Mutating a nanobody against a glutaredoxin domain-containing protein

Target, a glutaredoxin domain-containing protein (possibly one domain of it): MIKIYTKNNCMPCKMSKNWFKGKGHTFTEVNVDENLEGLNELLTMNLRTLPVVFKDGEFVSMGFAPNKWEEFK

Starting nanobody: QWQLVESGGGLVQAGGSLRLSCTASGFDISDAIMGWYRQTAGNEREWVAFIDSNGRTRYADSVKGRFTISRDNAKNTVYLQMNSLKPEDTAVYYCAAIEYFESDGGVIFAVYWGQGTPVTVSS

This is the structural model for those sequences.
Amino acid sequence: MIKIYTKNNCMPCKMSKNWFKGKGHTFTEVNVDENLEGLNELLTMNLRTLPVVFKDGEFVSMGFAPNKWEEFK
Amino acid sequence: QWQLVESGGGLVQAGGSLRLSCTASGFDISDAIMGWYRQTAGNEREWVAFIDSNGRTRYADSVKGRFTISRDNAKNTVYLQMNSLKPEDTAVYYCAAIEYFESDGGVIFAVYWGQGTPVTVSS
Repeated sequence: MIKIYTKNNCMPCKMSKNWFKGKGHTFTEVNVDENLEGLNELLTMNLRTLPVVFKDGEFVSMGFAPNKWEEFK
Repeated sequence: QWQLVESGGGLVQAGGSLRLSCTASGFDISDAIMGWYRQTAGNEREWVAFIDSNGRTRYADSVKGRFTISRDNAKNTVYLQMNSLKPEDTAVYYCAAIEYFESDGGVIFAVYWGQGTPVTVSS
């Protein structure tokens, strides 16, 4: 399962979601402007660049990084 | 040069109250997410509360109903009102400011920390 951390008014976040949708991937979204507990999760993990992507509970990438997502099924 | 300076810590008996203040200099907190963390010796910092630029608040479960975070942007200051204090609340309390900025391919957030103010709650 793909999980993506985002914020409002974040073009790289929009591009990333569109990339997953275009490849037919489903994902869950944690918007840190709407979910401050989600913001604290990123701070605790020292992940400081949105969007942040996890796959099956494992960290994959920070920022727009389609090269790291090409292997997703 | 920017900084965050906490004040208001001290020794208080269980059941008592303290109000912590954190004043920023060198930058304007109006658009920042402000927060409080606390730390005991040998442990990682524990999140206590956040307040966003619109005044929305969130609290750790351990402090809900007892602590209140607030901000006064005109004084460039954030507060933590701590009521019904317990010995478990003993820690060094740190103020945090969180800002976002755009970067190539992402949005980065930066965290700025204060020096901390110690709070001791005696039984």

The site had two main parts. A target helix carrying L36, E37, L39, N40 and L43 faced the nanobody's CDRs and nearby framework, while target loop residues R48, L50 and F64 formed backbone hydrogen bonds with CDR3. Numbering is sequential along each chain rather than by an antibody scheme. All structures and effects here came from computational prediction, and none was measured.

1. R56W replaced a CDR2 arginine that hydrogen-bonded to the backbone of target D33 and E34. In the model, it appeared to leave the nanobody no better or worse at binding. The tryptophan only grazed target L36, suggesting that those hydrogen bonds were worth little. The starting sequence remained the working design.

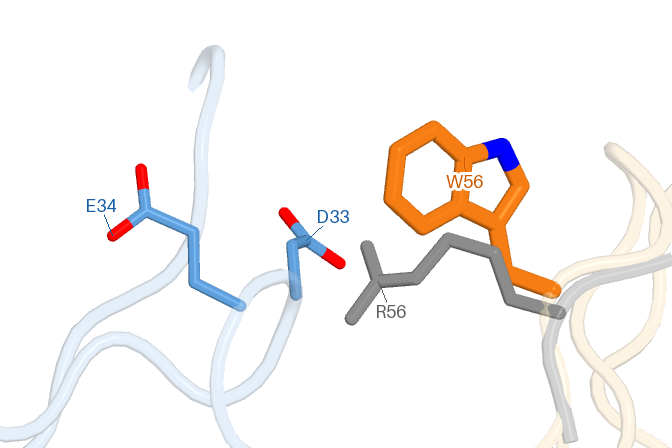
R56W beside target D33 and E34, with the old side chain in gray, the new one in orange and target residues in blue. These views use one predicted model apiece and draw its polar contacts as dashes; some don't hold up in repeat predictions, and the text doesn't count them.

2. Y100G removed a CDR3 ring that rested against target K7. It yielded a far looser predicted binder and was dropped. Glycine made no lasting contact, so lost packing, perhaps with a floppier loop, was the likely cost.

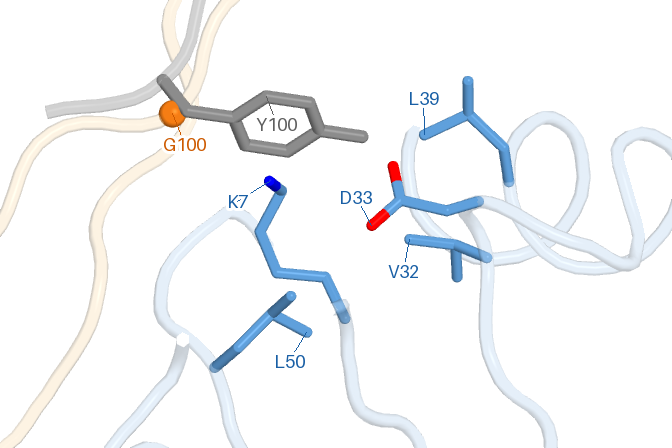
Y100G with target K7, V32, D33, L39 and L50.

3. D52N/Y100F changed a CDR2 aspartate with no stable target contact and the tyrosine on target K7. Binding was expected to be stronger, and this became the working design. N52 hydrogen-bonded to the backbone of target D33, binder R56 lost its bond there, and F100 still lay against K7. Removing a negative charge near acidic D33 and E34 may have helped, but neither mutation was tested alone.

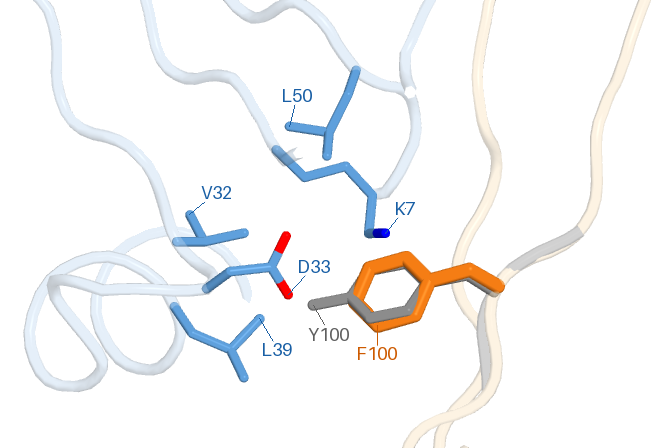
Y100F with target K7, V32, D33, L39 and L50.

4. F109I altered a CDR3 residue that touched target L39, L42, L43, R48 and L50 and paired with the R48 backbone. Here the mutation raised predicted binding and was kept. Isoleucine gave up L42 and L43 but retained the rest. Binder I98 shifted from target L43 to L39, and binder N52 gained target L36. The smaller hydrophobe may have let neighboring residues settle better.

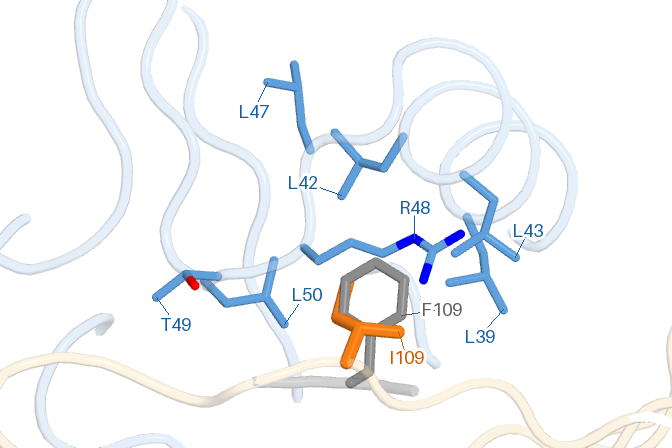
F109I among target L39, L42, L43, R48 and L50.

5. D104P replaced a CDR3 aspartate that had no consistent target contact. It was a neutral change for modelled binding and was not kept. Proline made no contact either, and the loop apparently tolerated its rigidity.

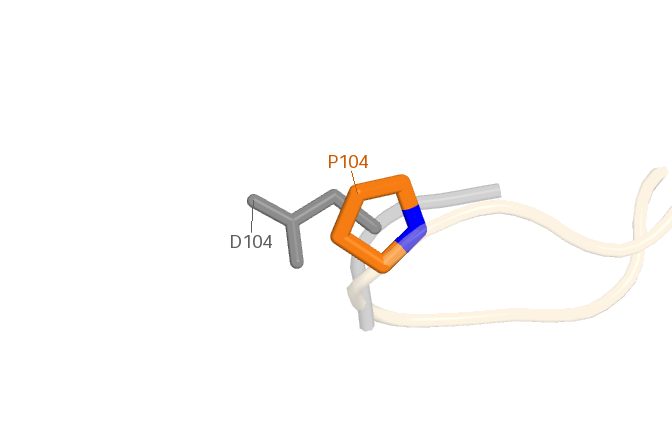
D104P, with no target residue near enough to draw.

6. R58N/I109Q changed the CDR2 arginine that lay against target L36 and salt-bridged to E37, plus the isoleucine on target L39, R48 and L50. The pair appeared to leave the nanobody much worse at binding in the model and was dropped. N58 and Q109 hydrogen-bonded to the backbones of target L36 and L47, respectively, but position 109 lost L39 and L50. A polar amide among leucines was a plausible cost, though the two mutations were not separated.

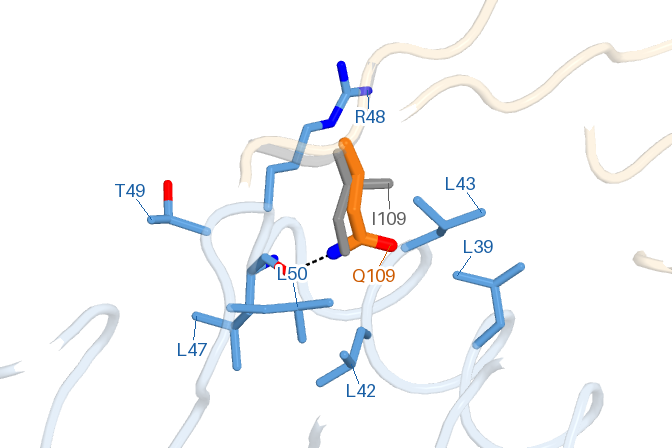
I109Q with target L39, L47, R48 and L50.

7. F50G/F100E replaced two rings, one in CDR2 on target L36, L39 and N40, the other on target K7, V32 and L50. This yielded a looser predicted binder and was set aside. G50 hardly reached L36, while E100 formed a salt bridge with K7 but lost V32 and L50. Reduced hydrophobic packing at either position could have been responsible.

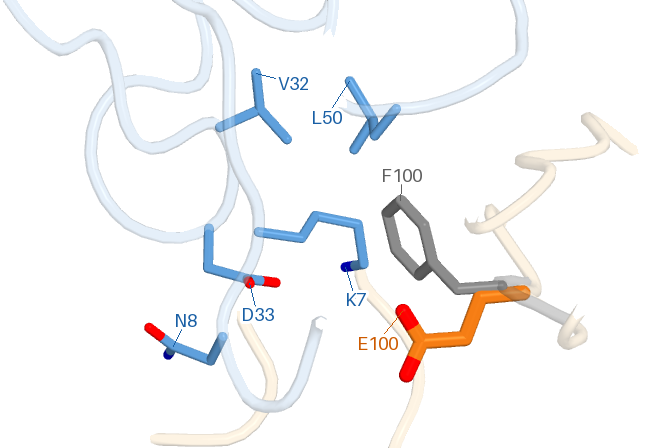
F100E with target K7, N8, V32, D33 and L50.

8. I51A shortened a CDR2 residue that only brushed target L36. Expected binding was on par with that of the working design, which stayed unchanged. Alanine had no regular contact, and binder I98 lost target L39. The side chain at 51 seemed to contribute little.

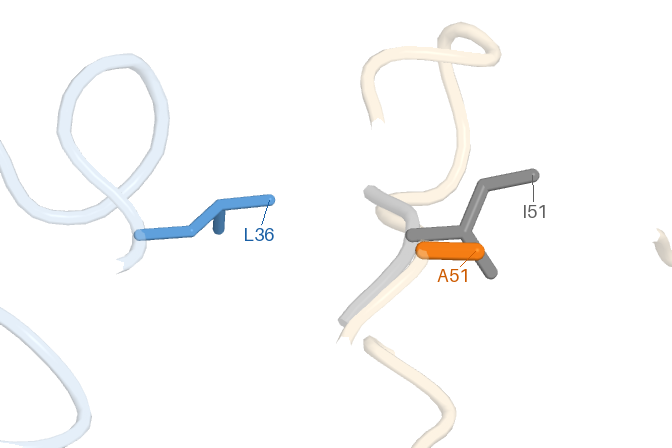
I51A near target L36.

9. F50Y/I51R added a hydroxyl to the ring on target L36, L39 and N40, and a charge to its neighbor at the edge of L36. Here the pair sharply lowered predicted binding and was discarded. Y50 hydrogen-bonded to N40 but lost L39, binder Y37 lost its own bond to N40, and R51 found no stable partner. The hydroxyl may have suited the leucine patch poorly, or the arginine may have disturbed CDR2.

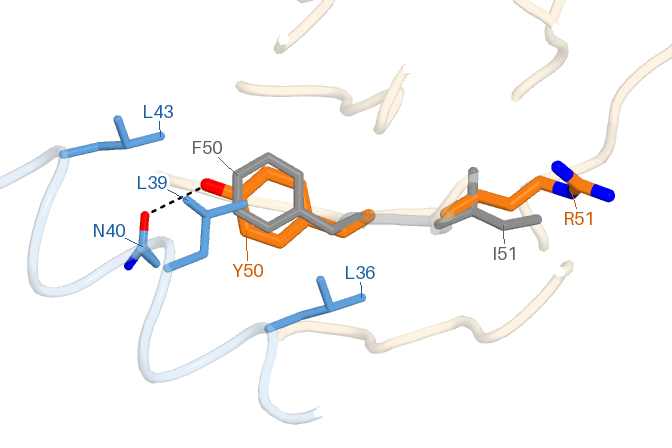
F50Y/I51R with target L36, L39, N40 and L43.

10. F100E, now alone, replaced the ring on target K7, V32 and L50. So edited, the nanobody was predicted to bind less strongly, and F100 stayed. Glutamate again salt-bridged to K7 and lost the other two contacts. The charge pair apparently could not repay the loss of nonpolar packing.

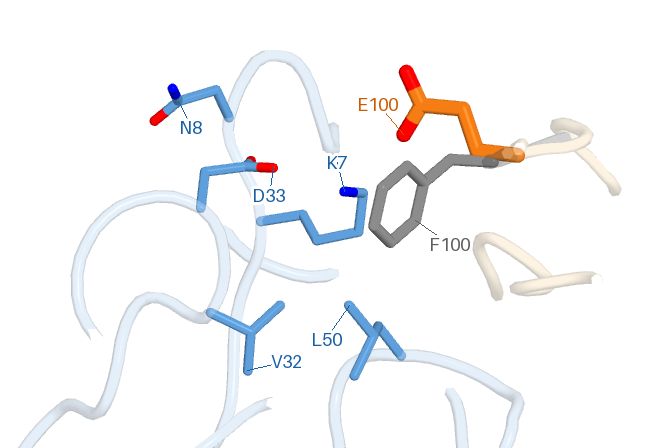
F100E beside target K7, N8, V32, D33 and L50.

11. R58V replaced the arginine that leaned on target L36 and E37 and salt-bridged to the latter. It was an improvement for computed binding and joined the working design. Valine touched both residues without the salt bridge, while binder Y37, W47 and R56 lost contacts with target N40, E37 and E34, respectively. A compact hydrophobe may have covered L36 at less cost than a flexible arginine, but the contacts alone did not explain the gain.

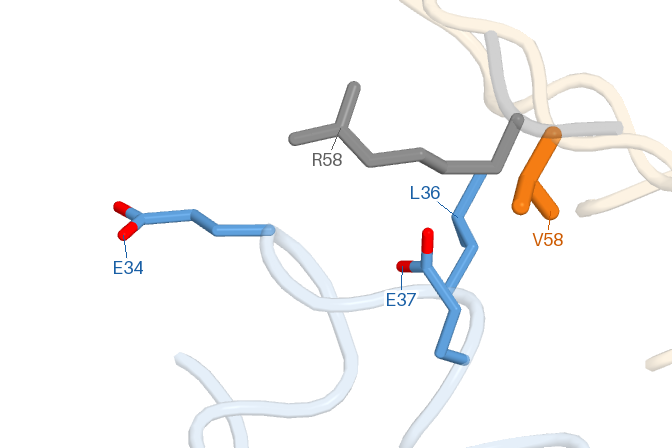
R58V with target E34, L36 and E37.

12. F50H swapped the ring on target L36, L39 and N40 for an imidazole. In the model it left the nanobody far worse at binding, and it was dropped. Histidine only skimmed L36 and N40 and lost L39. This single mutation suggested that a polar ring was a poor match for that face of the helix.

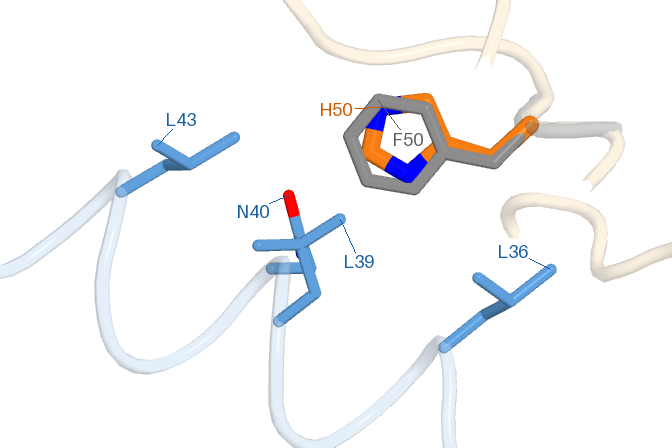
F50H with target L36, L39, N40 and L43.

13. D104P was tried on the updated working design, where the aspartate still lacked a steady partner. It yielded an equivalent predicted binder and was not adopted. Proline again stayed clear of the target, which probably explained the indifference.

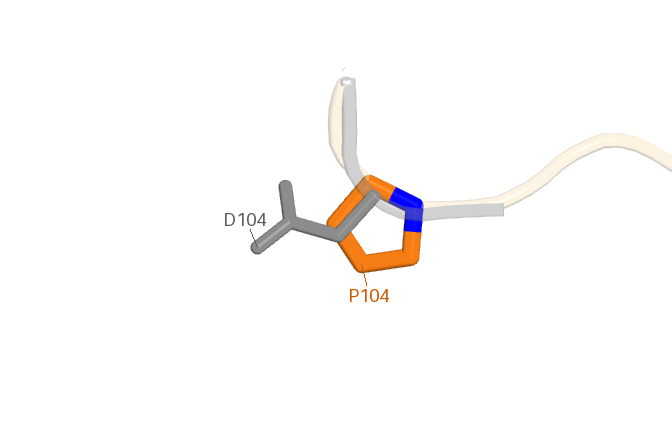
D104P, with no target residue within drawing range.

14. A110E put a charge at a CDR3 position with no persistent target contact. Binding was expected to match the working design's, and alanine stayed. The glutamate engaged nothing either, presumably because it pointed away from the interface.

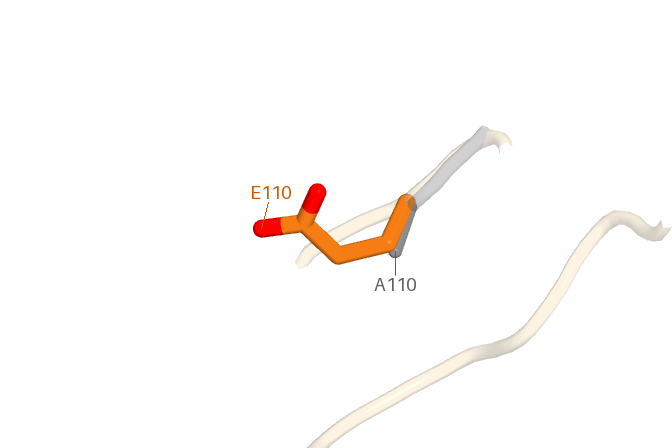
A110E, with no target residue close enough to show.

15. V58H/I109A changed the valine on target L36 and E37 and the isoleucine on target L39, R48 and L50. Here predicted binding fell steeply, and the variant was discarded. H58 kept both contacts and added target N35, whereas A109 retained only its backbone bond to R48. Lost packing at 109 seemed the likelier cause, although histidine could have contributed.

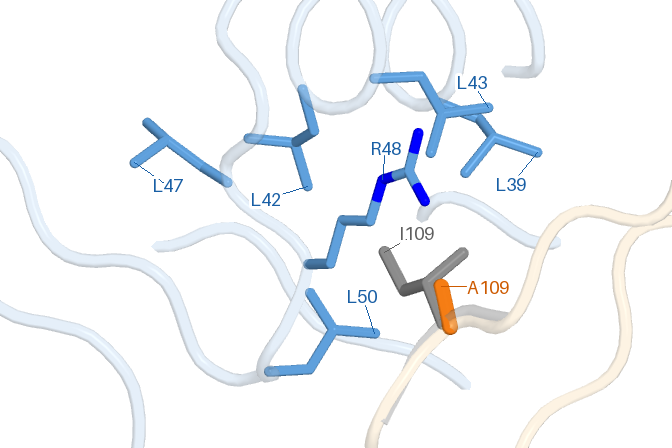
I109A among target L39, L42, L43, R48 and L50.

16. V111E replaced a CDR3 valine resting on target L43. With this mutation, the nanobody was predicted to bind less strongly, so valine stayed. Glutamate kept L43 and gained a salt bridge with target R48, and binder F50 also reached L43. The contacts did not explain the decline, though stripping water from a carboxylate beside a leucine may have been costly.

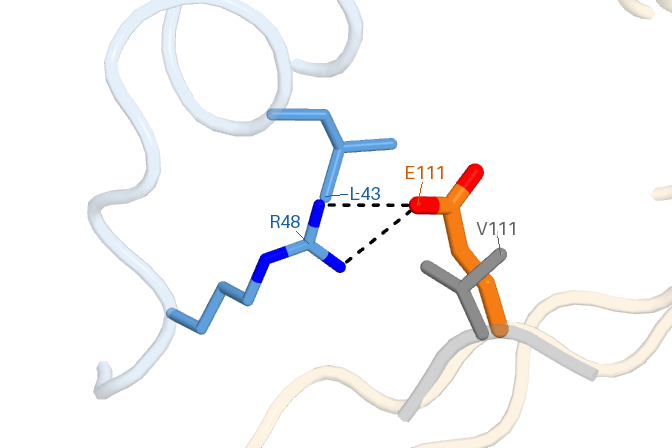
V111E with target L43 and R48.

The best design was variant 11, carrying D52N/R58V/Y100F/F109I. Its predicted binding was far better than the starting nanobody's, and its interface was modelled with confidence.

Final nanobody: QWQLVESGGGLVQAGGSLRLSCTASGFDISDAIMGWYRQTAGNEREWVAFINSNGRTVYADSVKGRFTISRDNAKNTVYLQMNSLKPEDTAVYYCAAIEFFESDGGVIIAVYWGQGTPVTVSS

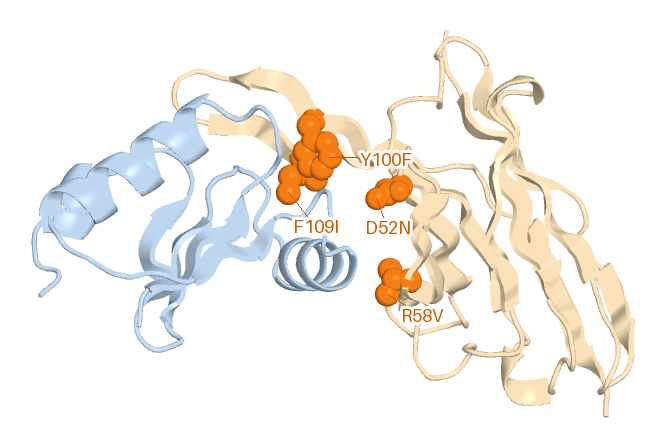
The final complex, with the target in pale blue, the nanobody in pale orange and the D52N/R58V/Y100F/F109I side chains as orange spheres.

Overall, the predictions favored well-fitted nonpolar side chains over the target's leucines. On the binder, that meant phenylalanine at 50 against target L36, L39 and N40, valine at 58 against L36 and E37, and an aromatic ring at 100 against K7, V32 and L50. At 109, isoleucine did better than phenylalanine against target L39, R48 and L50, and at 111 valine did better than glutamate beside L43. Binder G105, V107 and I109 held CDR3 through backbone bonds to target F64, L50 and R48. Binder N52 bonded to the target D33 backbone, though its benefit was seen only together with Y100F.

The predictions disfavored histidine at 50, glycine or glutamate at 100 and, in paired mutations only, a polar or very small residue at 109. New salt bridges to target K7 or R48 did not make up for replacing a hydrophobe, and the single mutations tried at binder 51, 56, 104 and 110 made little difference.